Shaping a nanobody against a UPF0102 protein

The target is J6X82_05395, a UPF0102 protein from a Bacteroidales bacterium, and the sequence used here may be one domain of it. The binder is a 124-residue nanobody, numbered sequentially rather than by an antibody scheme. Every structure and binding outcome here is computed, and none is measured.

Target sequence: MKTKKQIVGSRGEEEACLWLIGQGHRVLRRNWRASHLELDIITIRGRTIHIVEVKTRSGDTPVAPESKVDYLKRQRLVRAAGAFMNDSLRGSLPADVEVQFDVLTVVFEEPEPRIQYFPQAFIPMYF

Starting binder: QVQLVESGGGLVQTGDSLRLSCAASGRTSSIDIMGWFRQAPGKERELVAAIFVSSGSTYYADFAKGRFTISRDNAKNMLYLRMSSLKPEDTAVYYCAALDPTYSRGGNGYFDYWGQGTQVTVSS

Structure prediction before any mutation:
């Protein structure tokens, strides 16, 4: 049986995915796994690969600062993105694509969800 | 492979309603998202509406909100677009499209599979 949090999270990723499609993104993968990390949504638009972390909340839950991803999570996301770029999609992508790490928040409200998109929420750092 | 065939287009008057249909056949079990796009002469193809196959979650472009409804019939593998309050600016070729996250043709579009399109013309 799914918890309320799991149900809200699953719906939030669907809303994010459809919203990104509406913004011109081509979805490459959803829920992609590399080692112990899961990448929520991976898209391409133009020559940029977007690694999109989705943060979902019900309407009565405080939303963490919209652009923050903790340091350890950032390191794991960068490693996972590297693995993704070396994987089976290599030949189908432009040779000089850039990789960008984004955050998208979904707050379920009436009459429709409120979405905020934070492109390039962080820039990769060593460590 | 997945094949998509649109129908239901035609010539209508401003204010009319029209329902487009899309029959999906082939290996449809891994289709995740379906949608309708449109392309007017001299313009780029644009999303009209999309739907998640499993959950029924929908998205609508701003011009479609309140006037268009996307839906599907799982038993018949049919996707629909009900259009109401039609305007001359809705004149376009309308395409059915499907996204399969497990397969890719290596194409340049948003979606993996596309129908041939059906013309909708709205006269003033």
């Amino acid at each position: 049986m799914k918890t309320k949090k799991q149900i809200v999270g699953s719906r939030g990723e669907e809303e994010a995915c459809l919203w990104l499609i509406g913004q011109g993104h081509r979805v490459l993968r959803r829920n992609w796994r590399a080692s112990h990390l899961e990448l929520d949504i991976i898209t391409i638009r133009g020559r940029t690969i977007h690694i999109v972390e989705v943060k979902t909340r019900s309407g009565d839950t405080p939303v963490a600062p919209e652009s923050k991803v903790d340091y350890l999570k950032r390191q794991r996301l960068v490693r996972a993105a590297g693995a993704f770029m070396n994987d089976s999609l290599r030949g189908s992508l432009p040779a000089d694509v850039e990789v960008q790490f984004d955050v998208l928040t979904v707050v379920f409200e009436e009459p429709e969800p409120r979405i905020q998109y934070f492109p390039q929420a962080f820039i990769p750092m060593y460590f | 492979q997945v094949q998509l065939v649109e129908s239901g287009g035609g010539l209508v008057q401003t204010g009319d309603s029209l329902r487009l249909s899309c029959a999906a056949s082939g290996r449809t079990s891994s289709i995740d998202i379906m949608g309708w796009f449109r392309q007017a002469p001299g313009k780029e193809r644009e999303l009209v509406a999309a739907i998640f196959v499993s959950s029924g979650s929908t998205y609508y472009a701003d011009f479609a909100k309140g006037r268009f409804t996307i839906s599907r019939d799982n038993a018949k593998n049919m996707l629909y677009l009900r259009m109401s309050s039609l305007k001359p600016e809705d004149t376009a070729v309308y395409y059915c499209a499907a996204l399969d996250p497990t397969y890719s043709r290596g194409g340049n579009g948003y979606f993996d599979y596309w129908g041939q399109g059906t013309q909708v013309t709205v006269s003033s």

The site spans a target helix carrying E14, L18 and I21, a turn at G24, and a strand running from R26 to R30. The binder's CDR2 lies against the helix, while CDR3 reaches the turn and strand. The starting design is the first running best.

The first edit, G106S, replaces a CDR3 glycine that has no steady target contact. Does it reduce the binder's affinity? No, predicted affinity seems steady. The serine forms a backbone hydrogen bond with target S92, which apparently adds little, and the edit is dropped.

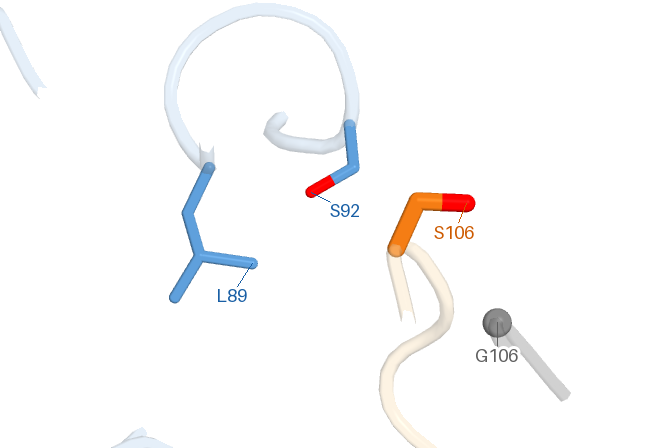
G106S near target L89 and S92, with the old binder laid onto the new pose, the old side chain gray, the new one orange and target residues blue. These views use one predicted model apiece and draw its polar contacts as dashes; the text counts only contacts that most of the models share.

Binder F52, in CDR2, rests against target E14, C17, L18 and R30. Does F52R make the binder stick better? No, predicted binding is far worse, and no reliable pose emerges. Arginine might pair with the target's E14, but it probably replaces the ring's nonpolar contact poorly and brings positive charge near R30.

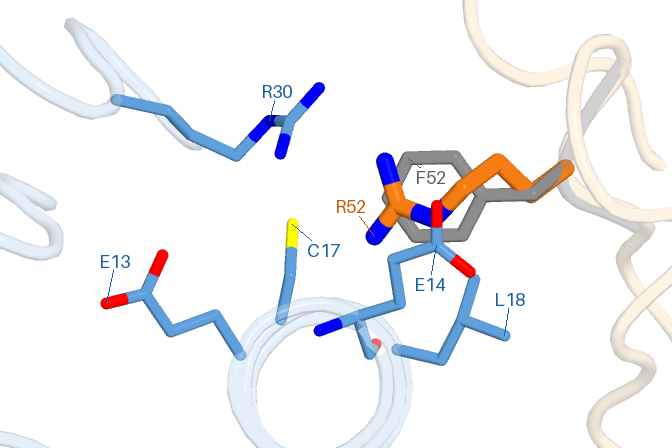
F52R laid onto the earlier design's pose, near target E14, C17, L18 and R30.

Nearby, binder S54 only grazes target E14. Does the S54R variant lose affinity? No, predicted affinity is preserved. The arginine finds no lasting partner, so a nearby opposite charge does not guarantee a salt bridge. Serine stays.

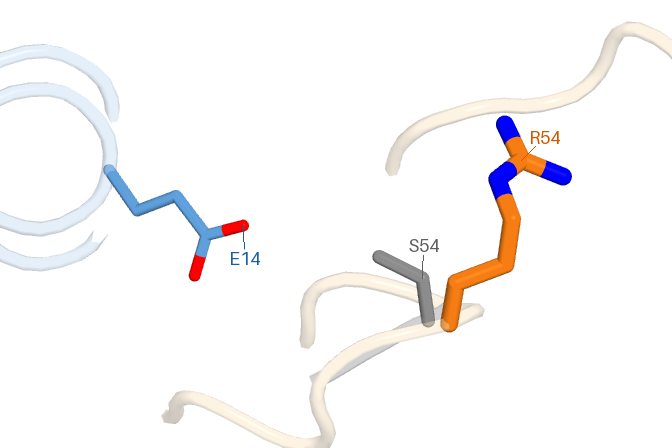
S54R beside target E14.

Binder L99, at the start of CDR3, brushes target V27. Could L99P boost binding? No, it likely reduces binding, and the modelled pose is uncertain. The leucine's slight contact hardly explains this, but proline restricts the backbone and may disturb the base of the loop.

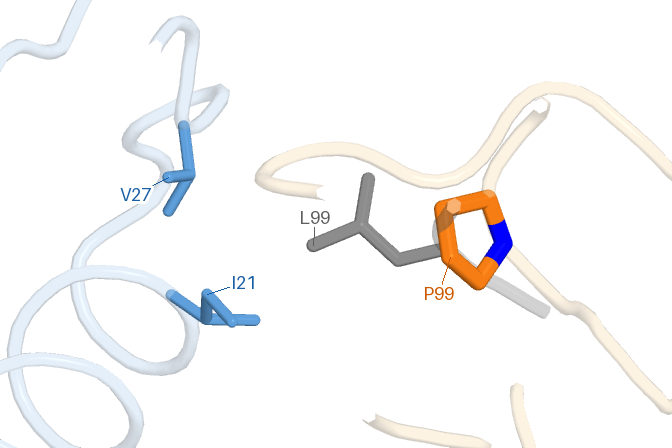
L99P laid onto the earlier design's pose, near target I21 and V27.

Binder S57, in CDR2, hydrogen-bonds to target E14. Does S57T strengthen binding? Yes, predicted binding is much stronger. Threonine keeps the hydrogen bond and also nestles against target E14 and E15. Its extra methyl group probably fills space along the helix without sacrificing the hydroxyl. This variant becomes the running best.

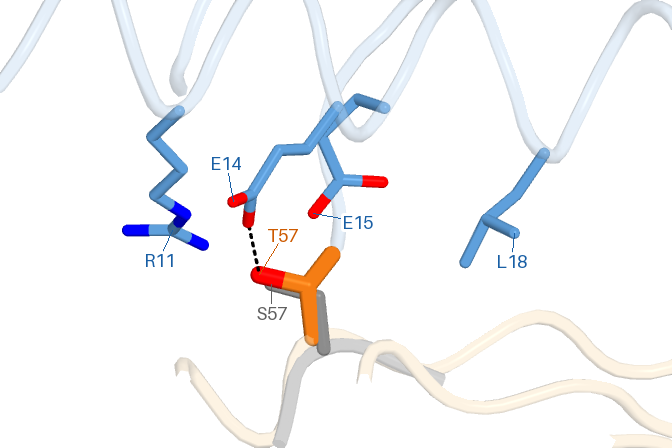
S57T among target R11, E14, E15 and L18.

The next variant combines F52V, Y59N and F111Y. Binder F52 covers the patch around target L18, Y59 in CDR2 lies against target L18, W19 and G22, and F111 in CDR3 meets target I21. Do these edits reduce affinity? Yes, predicted affinity falls sharply, with no dependable pose. Removing the rings at 52 and 59 plausibly uncovers the helix, though no edit can be blamed alone.

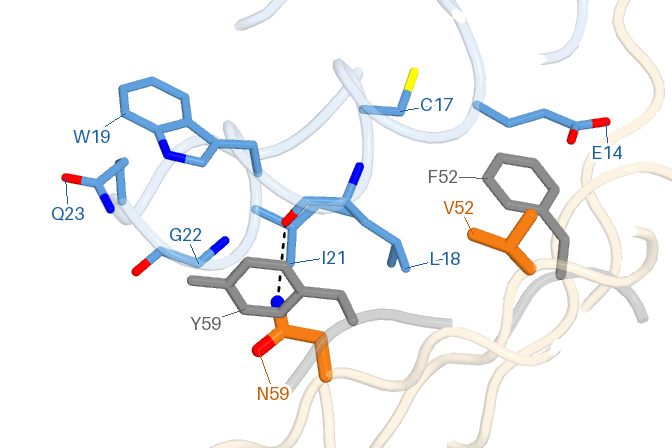
F52V and Y59N near target E14, C17, L18, W19 and G22.

Binder T58 lightly touches target E15 and L18. In CDR3, R105 and G107 form backbone hydrogen bonds with target R26, and R105 also leans on target L89 and the like-charged R29. Do T58A, R105T and G107T make the binder stick better? No, predicted binding stays roughly where it was. Alanine keeps the light contacts, while both threonines merely skim target R26. Relief of charge repulsion may offset the lost bonds. None is kept.

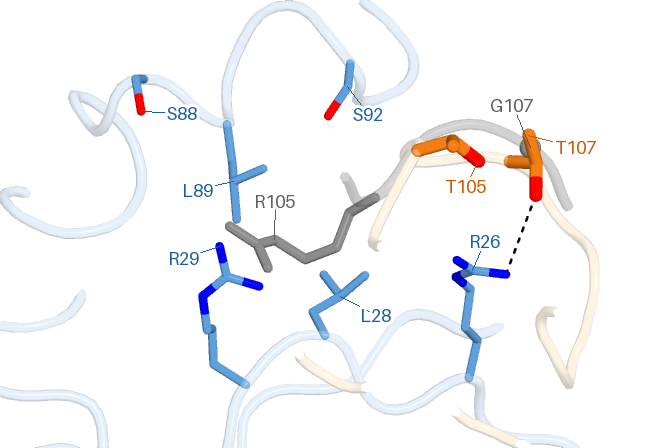
R105T and G107T near target R26, L28, R29, L89 and S92.

Binder I33, in CDR1, contacts target L18, G106 now grazes target R26 and S92, and Y110 in CDR3 covers target G24. Does a variant with I33L, G106S and Y110V lose affinity? Yes, the predicted loss is large. L33 still meets target L18 and S106 brushes target R29, but V110 only skims target V27, and binder F111 loses its hold on target I21. Since G106S was harmless earlier, suspicion falls on the other edits, particularly the short valine.

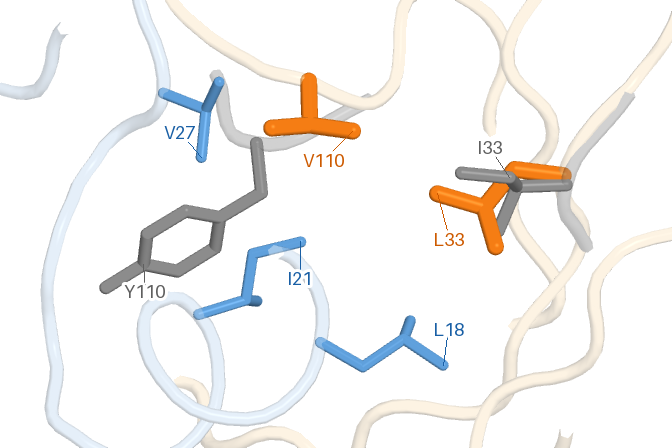
Y110V and I33L near target L18, I21 and V27, with the old binder laid onto the new pose.

R105T now appears alone, replacing the binder arginine that meets target R26, R29 and L89. Could it boost binding? No, predicted binding stays level. Threonine has only faint contact with target R26 and S92, suggesting that the arginine contributes little overall. The running best is unchanged.

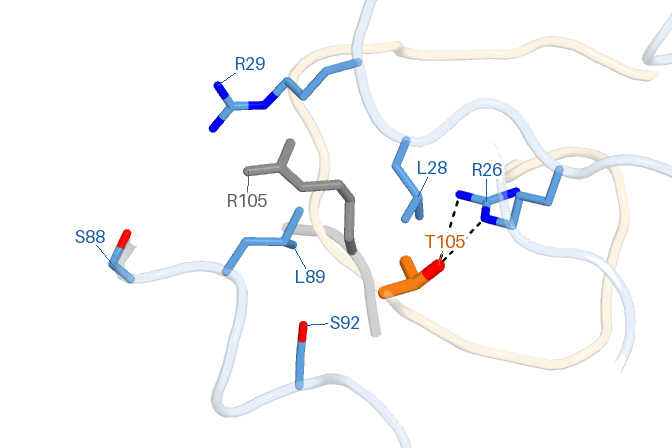
R105T near target R26, R29, L89 and S92.

In CDR3, Y103 has no steady contact, G109 makes a backbone hydrogen bond with target R26, and Y110 covers target G24. Do Y103L, G109D and Y110L strengthen binding? Yes, predicted binding improves. L103 brushes target R29, D109 keeps the backbone bond, and L110 spreads across target G24, H25 and R26. Binder G106 also gains a backbone bond with target S92. Leucine may fit the turn better, and aspartate may suit the positive surroundings, but their shares cannot be separated. All three edits enter the running best.

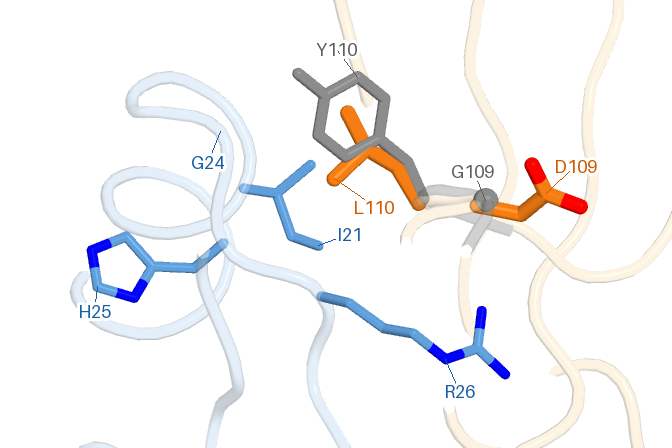
Y110L and G109D beside target I21, G24, H25 and R26.

Binder I33 and F52 both contact target L18, with F52 also reaching E14, C17 and R30, while S104 in CDR3 grazes target R29, L89 and S92. Do I33L, F52Y and S104N reduce affinity? Yes, predicted affinity drops steeply, and the pose changes. L33 retains its contact and N104 has no steady partner. Y52 now lies against target R11, E15 and L18, hydrogen-bonding to E15. Its hydroxyl may fit the original patch poorly, although the accompanying edits leave this unproven.

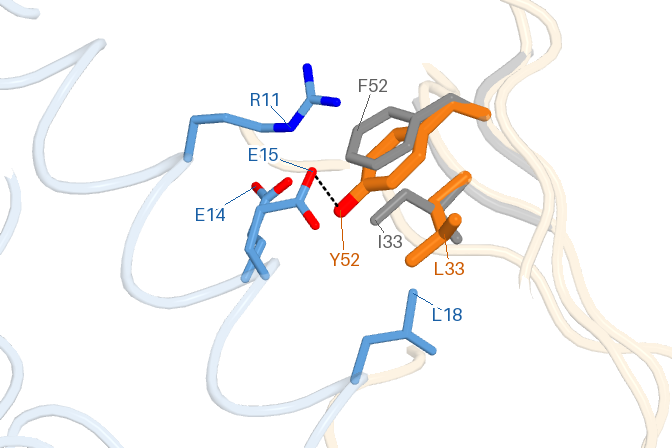
F52Y and I33L near target R11, E14, E15 and L18, with the old binder laid onto the new pose.

Binder L99 now brushes target I21, G107 skims target R26, I44 and S92, and L110 covers the turn. Do L99F, G107Y and L110G make the binder stick better? No, predicted binding is worse. F99 reaches target V27 and Y107 reaches target I44 and P94, while binder L47 and T57 gain contacts with the helix. However, G110 scarcely meets target R26, and binder G106 and D109 lose their backbone bonds. The gains apparently cannot make up for a looser hold around the turn and strand.

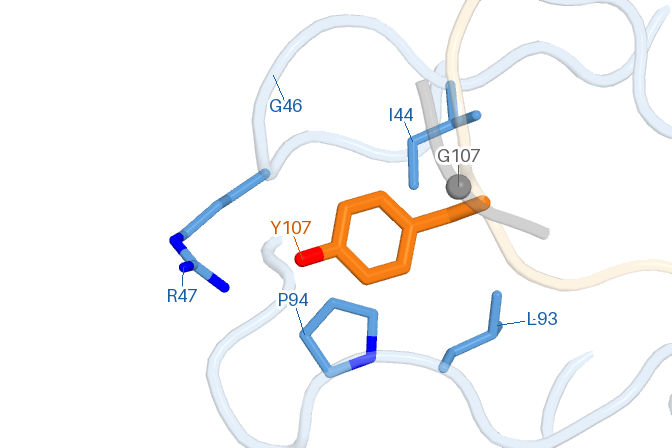
G107Y near target I44, L93 and P94.

The next edits are F52Y, Y59F and G107N. Binder F52 and Y59 flank target L18, while G107 sits loosely by target R26, I44 and S92. Does this variant lose affinity? Yes, the predicted loss is severe, and no trustworthy pose is found. Tyrosine at 52 is shared with an earlier large decline, making it a suspect, but the other edits may contribute.

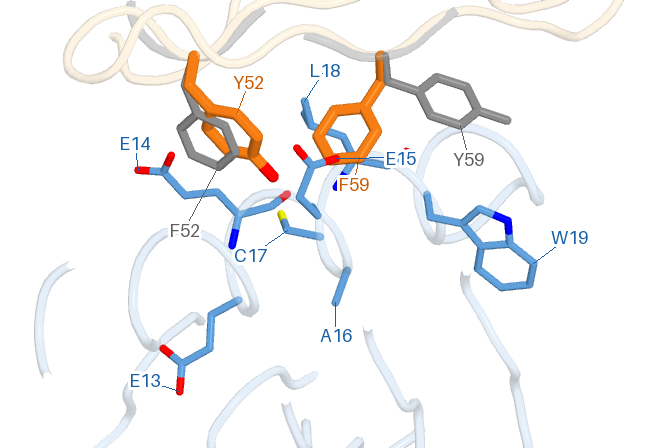
F52Y and Y59F laid onto the earlier design's pose, near target E14, C17, L18 and W19.

Binder Y59 spans target L18, W19 and G22, S104 grazes target R29, L89 and S92, and L110 covers target G24 to R26. Could Y59T, S104G and L110F boost binding? No, predicted binding weakens greatly. T59 keeps only target L18, F110 keeps only target G24, and G104 remains loosely engaged. Binder G106 also loses its bond with target S92. Reduced coverage of both helix and turn is a likely cause.

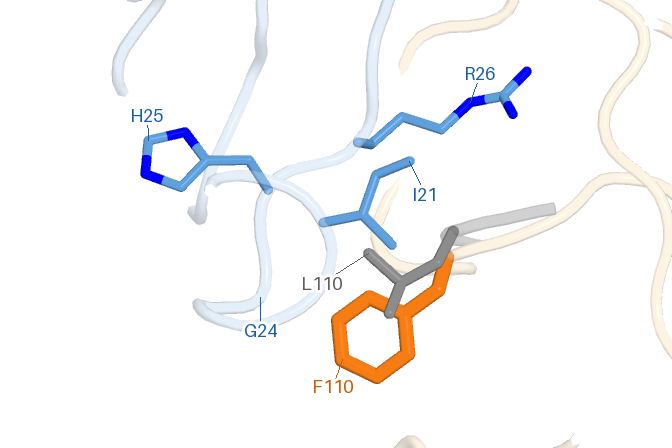
L110F beside target I21, G24, H25 and R26.

Binder T58 skims the helix, R105 now only brushes target R26, L28, L89 and S92, and D112 in CDR3 forms a salt bridge with target R26. Do T58N, R105M and D112Q strengthen binding? No, predicted binding stays about the same. N58 stays peripheral and Q112 loses the bridge, while binder D109 loses its backbone bond and L110 slips off target G24 and H25. In exchange, M105 rests against target L28, and both M105 and G107 make backbone bonds with target R26. These changes may cancel, and the edits are dropped.

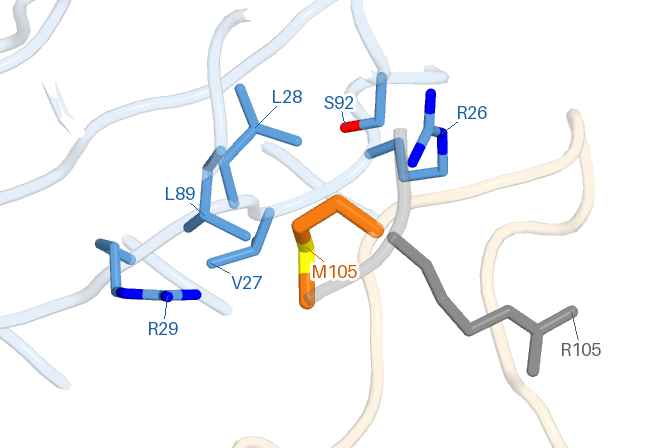
R105M near target R26, L28, L89 and S92.

In CDR3, P101 grazes target R29, T102 has no steady contact, and G106 makes a backbone bond with target S92. Do P101I, T102K and G106P reduce affinity? No, predicted affinity increases. I101 lies along target V27, R29 and R30, both I101 and K102 form backbone bonds with R29, and P106 nestles against target L28, S92 and L93. Binder S104 gains hydrogen bonds with target R26, V27 and R29, although binder D32 loses its salt bridge with target R30. Removing one proline frees a backbone NH, and adding another may stiffen the loop, together perhaps helping it follow the strand. The set becomes the running best.

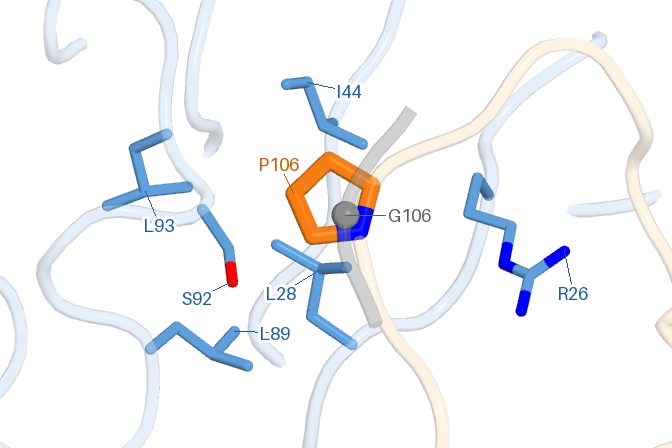
G106P near target L28, L89, S92 and L93.

Binder F52 still sits against target E14, C17, L18 and R30, S54 grazes target E14, and D112 pairs with target R26. Do F52E, S54Q and D112E make the binder stick better? No, predicted binding is far worse, without a reliable pose. Glutamate at 52 would remove the ring and put negative charge near the target's E14, a plausible cause that this combination does not isolate.

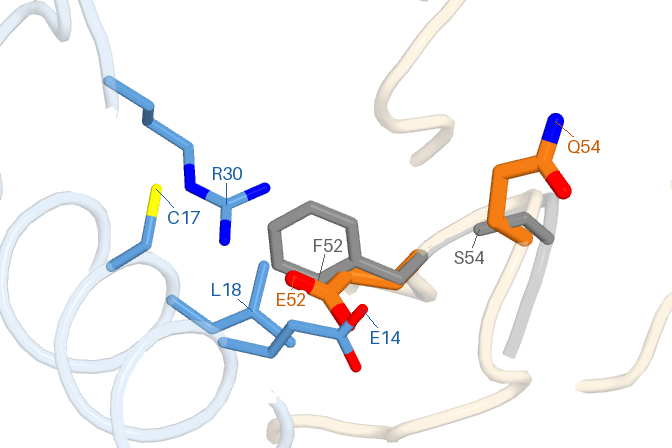
F52E and S54Q laid onto the earlier design's pose, near target E14, C17, L18 and R30.

The best design overall carries S57T, P101I, T102K, Y103L, G106P, G109D and Y110L. It is predicted to bind far better than the start, with a confidently modelled interface.

Final binder: QVQLVESGGGLVQTGDSLRLSCAASGRTSSIDIMGWFRQAPGKERELVAAIFVSSGTTYYADFAKGRFTISRDNAKNMLYLRMSSLKPEDTAVYYCAALDIKLSRPGNDLFDYWGQGTQVTVSS

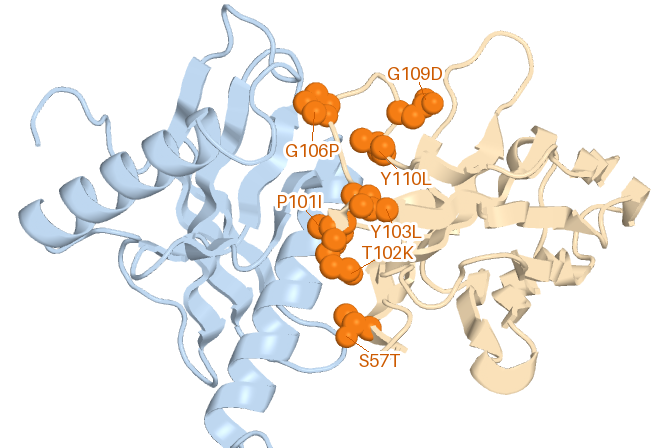
The final complex, with the target pale blue, the binder pale orange and side chains that differ from the start shown as orange spheres.

On the target's helix, the predictions favor phenylalanine at binder position 52, tyrosine at 59 and threonine at 57, where a hydroxyl bonds to target E14 and a methyl adds close contact. Binder I33, L47 and F111 complete the nonpolar cover over target L18 and I21. Along the turn and strand, they favor leucine at 110, isoleucine at 101 and proline at 106, in a CDR3 whose backbone can hydrogen-bond to target R26 and R29, though these residues all arrived in groups.

Binder positions 54, 58 and 105 appear tolerant of the replacements tried, and individual salt bridges seem less important than close fit. The predictions argue against proline at 99 and against replacing F52, since every variant that did so fared far worse. With less certainty, they also discourage shrinking Y59 or placing glycine, valine or phenylalanine at 110.